The starting design was an antibody Fv directed at a bacterial RelE/ParE family toxin from a type II toxin-antitoxin system. All structures and binding effects described here were computed, and none was measured.

Target sequence: MIKSFRDQETQKVFSRQRSRKLPPDIQQVAYRKLRMLSNAQTLADLRIPPANRLEKLAGDRAGQYSIRINDQWRICFEWHDGGAYKVEIVDYH

Starting design: VH: QVQLVQSGAEVKKPGASVKVSCKASGYTEEEYEVHWVRQAPGQGLEWMGETLLQYDQTTYNEKFKGKATMTRDTSTSTAYMELSSLRSEDTAVYYCTIFGFFDPESNYWGQGTLVTVSS VL: DIVMTQTPLSLSVTPGQPASISCRSSQSLYHIGTNDSLEWYLQKPGQSPKLLIYKVSNRASGVPDRFSGSGSGTGFTLKISRVEAEDVGVYYCFQSFHIPATFGGGTKLEIK

Predicted starting complex, target first:
Amino acid sequence: MIKSFRDQETQKVFSRQRSRKLPPDIQQVAYRKLRMLSNAQTLADLRIPPANRLEKLAGDRAGQYSIRINDQWRICFEWHDGGAYKVEIVDYH
Amino acid sequence: QVQLVQSGAEVKKPGASVKVSCKASGYTEEEYEVHWVRQAPGQGLEWMGETLLQYDQTTYNEKFKGKATMTRDTSTSTAYMELSSLRSEDTAVYYCTIFGFFDPESNYWGQGTLVTVSS
Amino acid sequence: DIVMTQTPLSLSVTPGQPASISCRSSQSLYHIGTNDSLEWYLQKPGQSPKLLIYKVSNRASGVPDRFSGSGSGTGFTLKISRVEAEDVGVYYCFQSFHIPATFGGGTKLEIK
């Protein structure tokens, strides 16, 4: 279950409200990934489908995980006891 | 005026496959997602899965994973659902329905396709 | 899976009288800062379902104002203030946030 967002644009997409700041061509897939994140019971649930490419992040984002929206964009989050925190749509170009 | 027209009724034998089509016409710039819903004779509605119309992203009800395959052809604005290894329990009316992704009021249903599986 | 339980299973209503249909979810449909996307559909005899109410309480375009939706969390209600002959059919509640998406079992409305 998603417990918090890092920014308002991610929260808008999760609410099926169009973001004017995010690219229009990622928002439908981003919602589907956010819903999947919210429905997950364990972190391992997010390994399916494999296209999520669940990844533990390092460096400046140590302590976070990501799943992919596409080759460029990701959803980043912290995972604690069945919940996702500080959920954010991030440009990884 | 968006309209969804589904392919005609089918009669199949157990073990066969069927592919139901759902063609959208009158669509605009609206972003849509497609859902498939079945209704067995005298029964309620059952959600089977969903596909984004513009992207290769499909979510199945686990109950129908392996039974149903949902695809789309964006050049013809047509969604498809193929049912494999048909059994008599698969006899139902199959509906396609679309939703505006950012417009929850925008909803349209096809007329339904009766699939009858009998020996 | 989220079970959507509708009551009653059927209603027989005198024209001009009110009707009320309940839908209860096995888990809360509430999600961060919003009510969930709970919808009501009417399937008239021999027809495809048609959207009546979206996001718990909003009437779809062309739906008469005698229809209203309310509720939150696990309990939701569709009310018809004055039933008309054209309201005959089966009413379904629907949630699609939790996967798999699920319909209620349906409530058949008939005219007495």

Residues are numbered sequentially along each chain. Binder residues carry HC (heavy chain) or LC (light chain), and unprefixed residues belong to the target. Each variant was built on, and compared with, the best design so far, called the template.

The heavy chain met an arginine-rich surface, forming salt bridges from HC E31 to R18, HC E33 to R16 and R32, and HC E50 to R32 and R35. HC L52 and HC Y55 lay against the helix bearing Q28 and V29, while HC F101 and HC F102 covered the R16–R18 loop. LC I32 rested on the target's N-terminal segment, and LC F97 against F14, R35 and S38.

## Variant 1

Introduced into the starting design, HC E50I, HC F101S and LC I99E produced no net change in predicted binding. HC I50 could not pair with R32 or R35, HC S101 kept only its backbone hydrogen bond to R16, and LC E99 merely grazed N39. The pose shifted, and new packing by HC Y55 and HC F102 may have offset these losses. The template was retained.

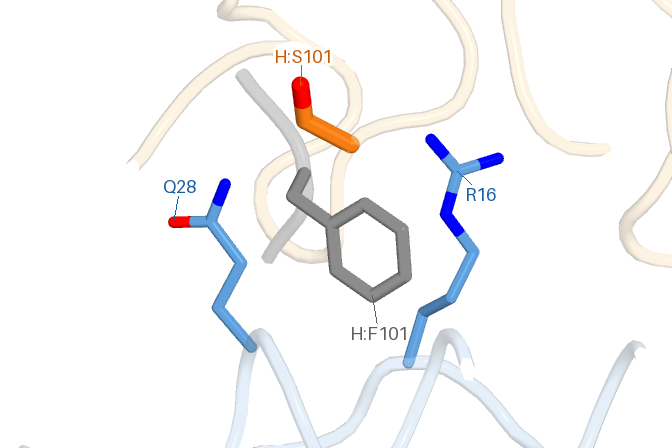
HC F101S near R16 and Q28, with the old binder overlaid on the new pose (old side chain gray, new orange, target residues blue). The close-ups each come from a single predicted structure, whose polar contacts are dashed; the text counts only contacts that most of the models share.

## Variant 2

The HC E33T, HC E50G and HC T59I variant looked like a far worse binder in the predictions. It could not be placed reliably on the target, so its contacts were unknown. Removing both glutamates that had faced R32 plausibly left this basic patch without enough countercharge.

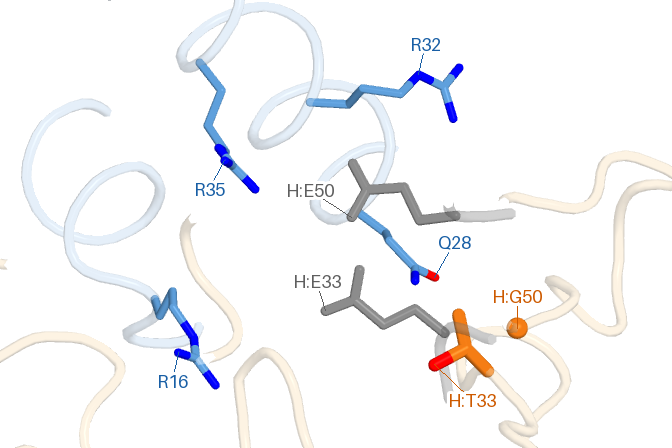
HC E33T and HC E50G with R16, Q28, R32 and R35.

## Variant 3

The set HC F101L, HC F102V and LC I32L was predicted to underperform the template by a wide margin. In a shifted pose, HC L101 left Q28 and HC V102 left R16 and Q17, while the salt bridges to R16 and R18 broke. Smaller aliphatic side chains may have covered this loop less well than flat rings. LC L32 kept the N-terminal packing.

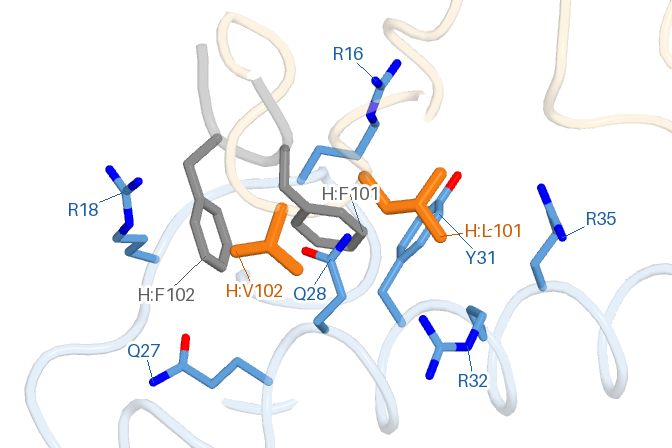
HC F101L and HC F102V with R16, R18, Q28 and Y31.

## Variant 4

With HC E31D, HC E33G and HC Y55R, modelled binding was much looser. The shorter HC D31 no longer paired with R18, although HC E30 took over, and HC G33 had no side chain to offer R16 or R32. HC R55 kept the hydrogen bond to the D25 backbone but packed only against V29. Trading negative for positive charge probably suited this basic surface poorly.

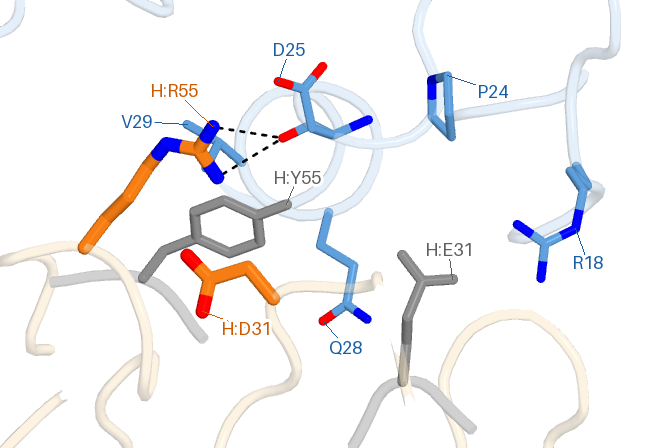
HC Y55R and HC E31D with R18, D25, Q28 and V29.

## Variant 5

HC E31D, HC L52F and HC Y55P were expected to lower affinity. HC D31 hydrogen-bonded to Q28 instead of pairing with R18. HC F52 retained only R32, and HC P55, lacking a hydroxyl, only V29. The salt bridges to R32 also disappeared, suggesting a poorer fit along the helix.

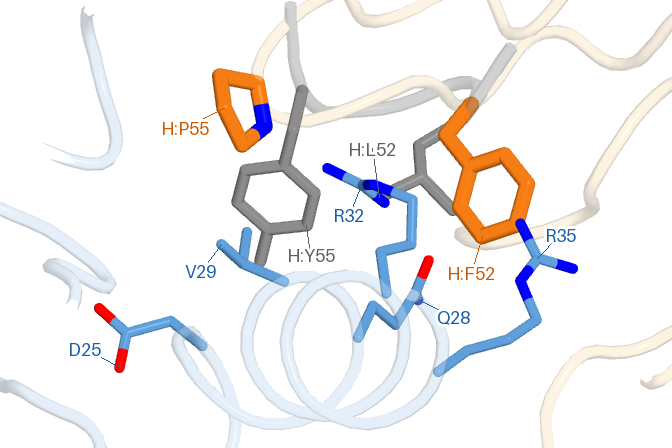
HC L52F and HC Y55P with D25, Q28, V29 and R32.

## Variant 6

Introduced together, HC E31F, HC Y55W and LC I32L produced a large loss in predicted binding. Uncharged HC F31 lay against D25 rather than R18, HC W55 lost the D25 hydrogen bond, and HC E33 parted from R16. LC L32 touched the same residues as the isoleucine, so the contacts pointed toward the heavy chain.

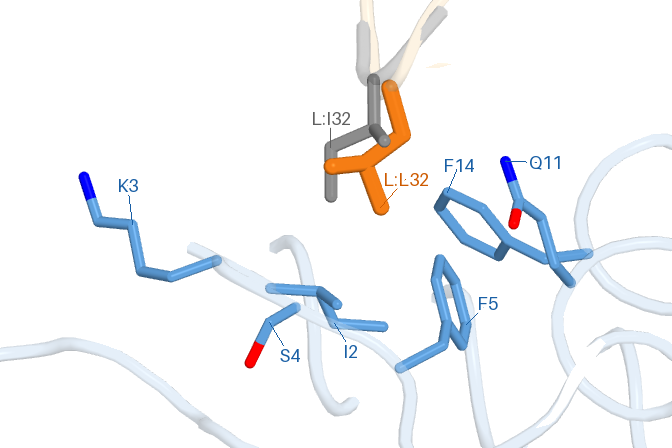
LC I32L with I2, K3 and F5.

## Variant 7

The HC L52N, HC Q57E and LC F97N variant was modelled as a worse binder. HC N52 exchanged its helix packing for a hydrogen bond to Q28, and LC N97 withdrew from F14. HC E57 made only a backbone hydrogen bond to R32, which lost its pairing with HC E50. The added polarity apparently did not repay the lost nonpolar contact.

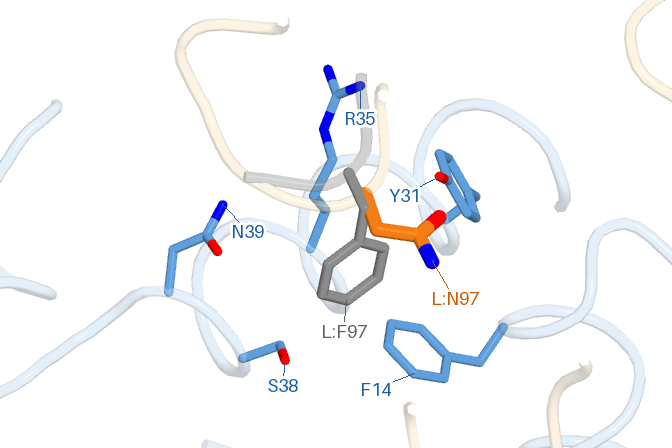
LC F97N with F14, R35, S38 and N39.

## Variant 8

The set HC E29L, HC V34A and LC F97L matched the template in predicted binding and was not carried forward. Neither heavy-chain position engaged the target before or after. LC L97 gave up R35 and S38 but preserved the F14 packing and the backbone hydrogen bond to N39, suggesting that a ring was dispensable here.

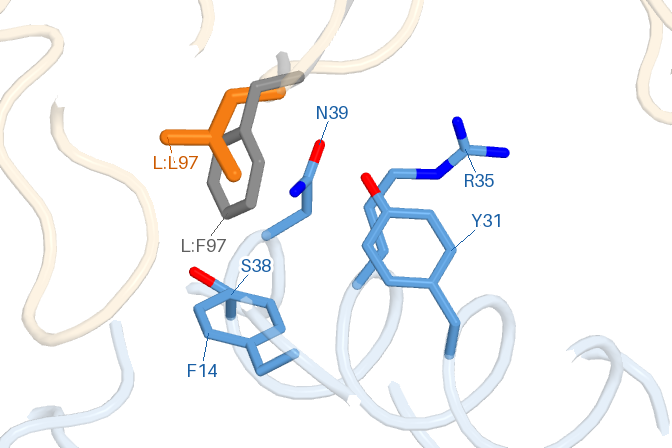
LC F97L with F14, R35, S38 and N39.

## Variant 9

With HC Q57Y, HC F102R and LC F97V, computed binding was far looser. The binder moved, and HC Y57 left R32 for M36 and I48. HC R102 abandoned the R16–R18 loop, possibly through charge repulsion, and LC V97 lost F14 and N39.

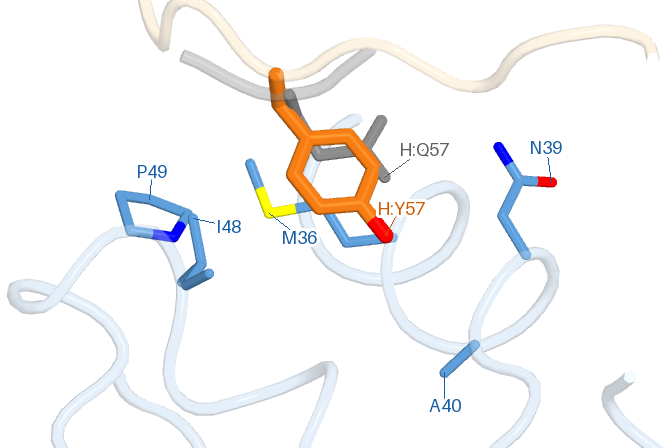
HC Q57Y near M36 and I48, with the old binder overlaid on the new pose.

## Variant 10

LC H31Q, LC T34V and LC F97L were expected to raise affinity, and this variant became the template. Where the histidine had only brushed F14, LC Q31 packed against it and hydrogen-bonded to S38 and the I2 backbone, as a flexible amide can. Nonpolar LC V34 also settled against F14, and LC L97 stayed there. Because LC F97L had appeared in the neutral variant 8, the gain more likely came from the other two replacements.

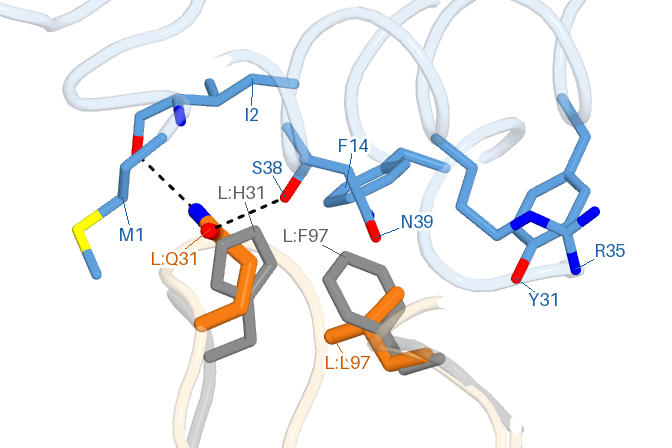
LC F97L and LC H31Q with I2, F14, S38 and N39.

## Variant 11

Introduced into the new template, HC E30G, LC G33A and LC I99L produced no net change in predicted binding. HC E30 had had little contact to lose. The methyl of LC A33 met F5 and Q11, its backbone bonded to S15, and LC L99 added packing against N39. These extra contacts brought no evident benefit, and the replacements were not kept.

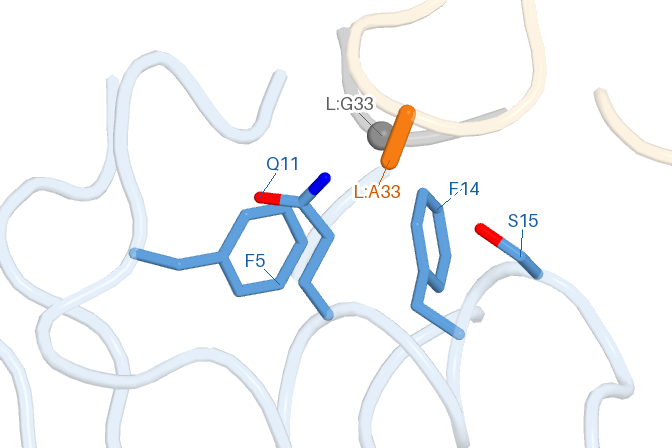
LC G33A with F5, Q11 and S15.

## Variant 12

The HC E50T, HC T59S and LC G33S variant was predicted to be a much worse binder. HC T50 could not pair with R32 or R35, HC S59 remained peripheral, and LC S33 rested on Q11. The salt bridges to R16 and R18 also broke. Variant 1 had absorbed similar losses, so they did not fully explain the decline.

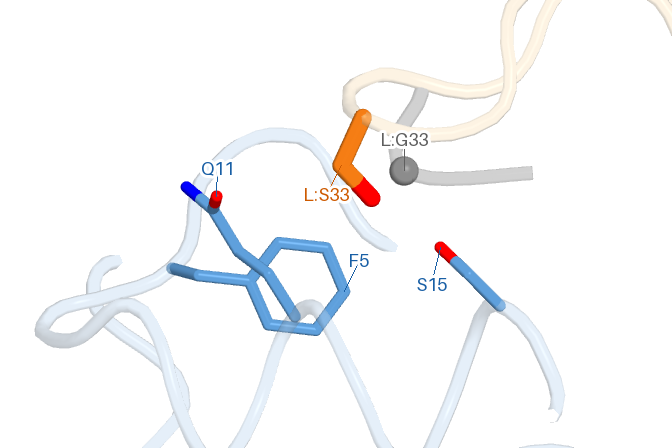
LC G33S with F5, Q11 and S15.

## Variant 13

The set HC F101Y, HC F102W and LC L97V fell far below the template in predicted binding. HC Y101 lost R16, although HC W102 still covered the loop and reached Q27. The shorter LC V97 lost F14 and its hydrogen bond to N39, and LC Q31 released the I2 backbone. As in variant 9, valine seemed unable to reach F14.

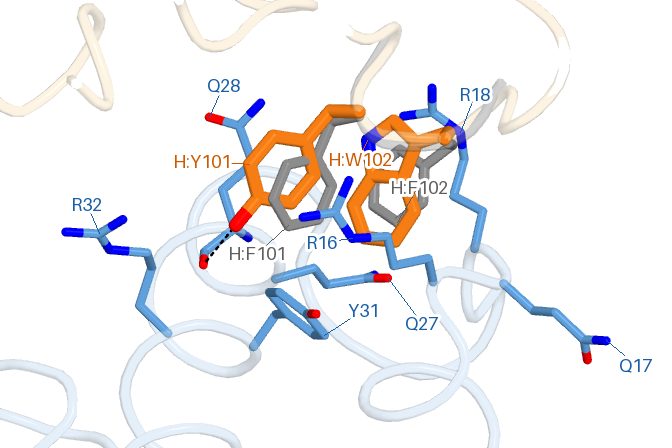
HC F101Y and HC F102W with R16, Q17, R18, Q28 and Y31.

## Variant 14

With HC L52D, LC Q31Y and LC G33Y, modelled binding was looser. HC D52 gained a salt bridge to R32 and LC Y33 met Q11 and S15, but LC Y31 touched only M1, forfeiting the glutamine's hydrogen bonds. The pose shifted, perhaps to accommodate the rings, and the salt bridges to R16 and R18 were lost.

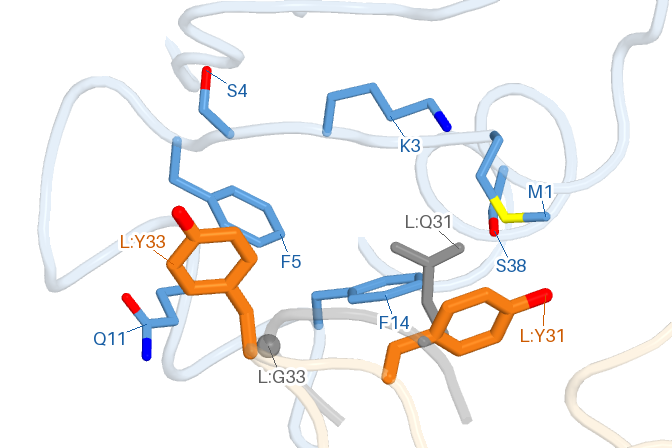
LC Q31Y and LC G33Y with M1, Q11, F14 and S38.

## Variant 15

HC E33I, HC L52Y and HC F101S were expected to lower affinity. HC I33 lay against R32 without balancing its charge, HC Y52 moved toward M36, and HC S101 kept only its backbone bond to R16. In the altered pose, HC E31 also parted from R18 and HC E50 from R32, probably compounding the loss.

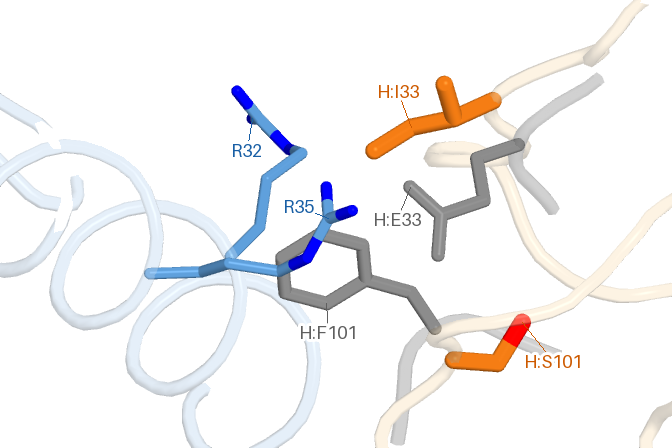
HC F101S and HC E33I near R32 and R35, with the old binder overlaid on the new pose.

## Variant 16

Introduced together, HC E31I, HC E33D and LC L97V produced a large loss in predicted binding. HC I31 traded the R18 salt bridge for packing against Q28. HC D33 still paired with R32 but was apparently too short to reach R16, and LC V97 again lost F14.

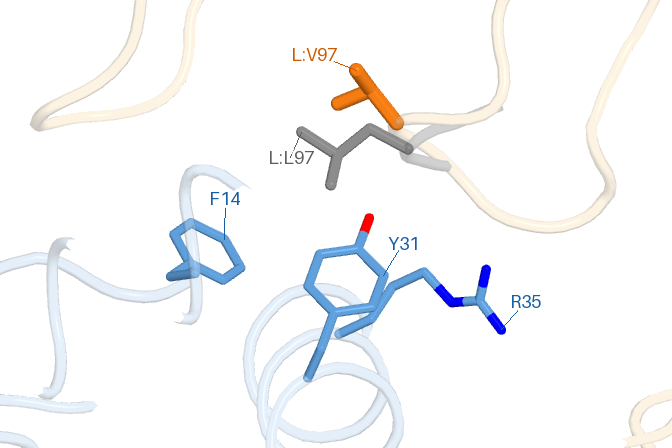
LC L97V with F14, Y31 and R35.

## Variant 17

The HC E31T, HC E33D and LC G33A variant looked like a worse binder in the predictions. HC T31 lost R18, and HC D33 again missed R16. LC A33 met F5 and Q11, as in the neutral variant 11, which implicated the heavy-chain replacements. The milder decline than in variant 16 may have reflected the retention of LC L97.

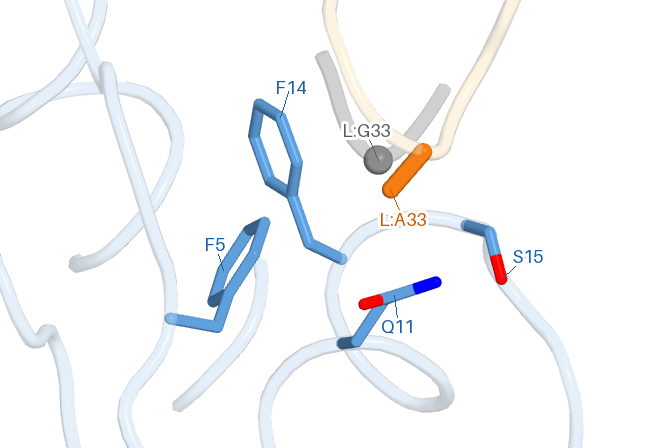
LC G33A with F5, Q11 and F14.

## Variant 18

The set LC I32G, LC S37F and LC H98Y was predicted to outperform the template and was adopted. LC G32 exchanged side-chain packing for backbone hydrogen bonds to I2 and Q11, perhaps because glycine allowed a closer approach. LC F37 reached F14, which the serine had not, while LC Y98 stayed peripheral. The gain, which could not be assigned to one replacement, came despite HC E33 parting from R32.

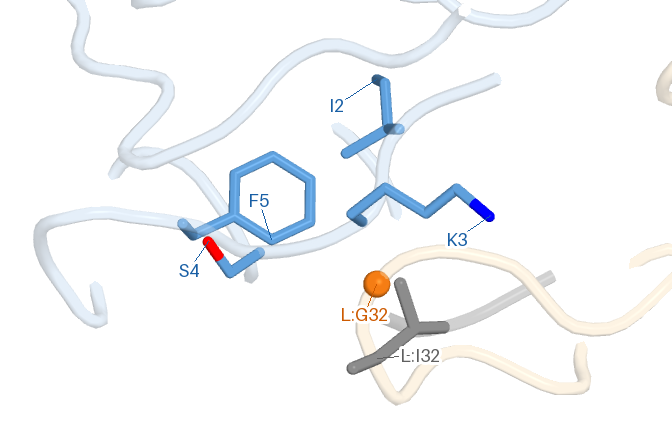
LC I32G with I2, K3 and F5.

## Final design and the target's preferences

Variant 18 was the best design, predicted to bind far better than the start and with a confidently modelled interface. It carried LC H31Q, I32G, T34V, S37F, F97L and H98Y, with the heavy chain unchanged.

Final design: VH: QVQLVQSGAEVKKPGASVKVSCKASGYTEEEYEVHWVRQAPGQGLEWMGETLLQYDQTTYNEKFKGKATMTRDTSTSTAYMELSSLRSEDTAVYYCTIFGFFDPESNYWGQGTLVTVSS VL: DIVMTQTPLSLSVTPGQPASISCRSSQSLYQGGVNDFLEWYLQKPGQSPKLLIYKVSNRASGVPDRFSGSGSGTGFTLKISRVEAEDVGVYYCFQSLYIPATFGGGTKLEIK

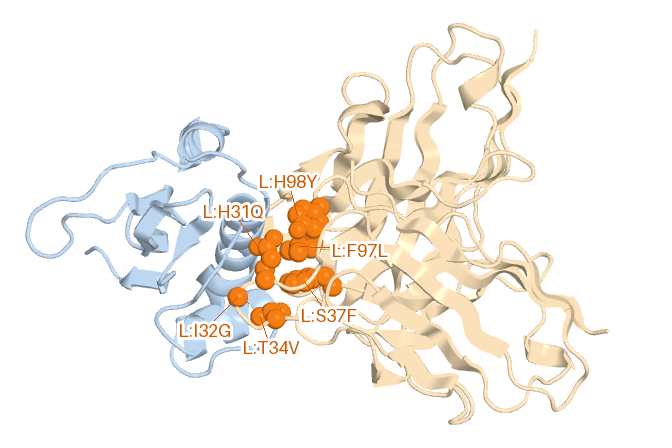
The final complex, with the target pale blue, the binder pale orange and side chains differing from the start as orange spheres.

Because replacements were always made in groups, preferences at single positions remained inferences. Facing the arginines, the predictions favored glutamate at HC 31 and HC 33, long enough to reach R18 and R16. HC E50 paired with R32 and R35, although one variant tolerated its loss. Leucine at HC 52 and tyrosine at HC 55 suited the Q28 helix, and phenylalanine at HC 102 suited the R16–R18 loop. HC F101 added packing but seemed less essential.

Around F14, the predictions favored nonpolar side chains with enough reach: valine at LC 34, phenylalanine at LC 37, and leucine or phenylalanine at LC 97. Glutamine at LC 31 and glycine at LC 32 supplied hydrogen bonds to the target's N-terminal backbone. The predictions argued against shortening or neutralizing HC E31 and HC E33, adding arginine near the basic patch, placing valine or asparagine at LC 97, and crowding LC 31 and LC 33 with large rings.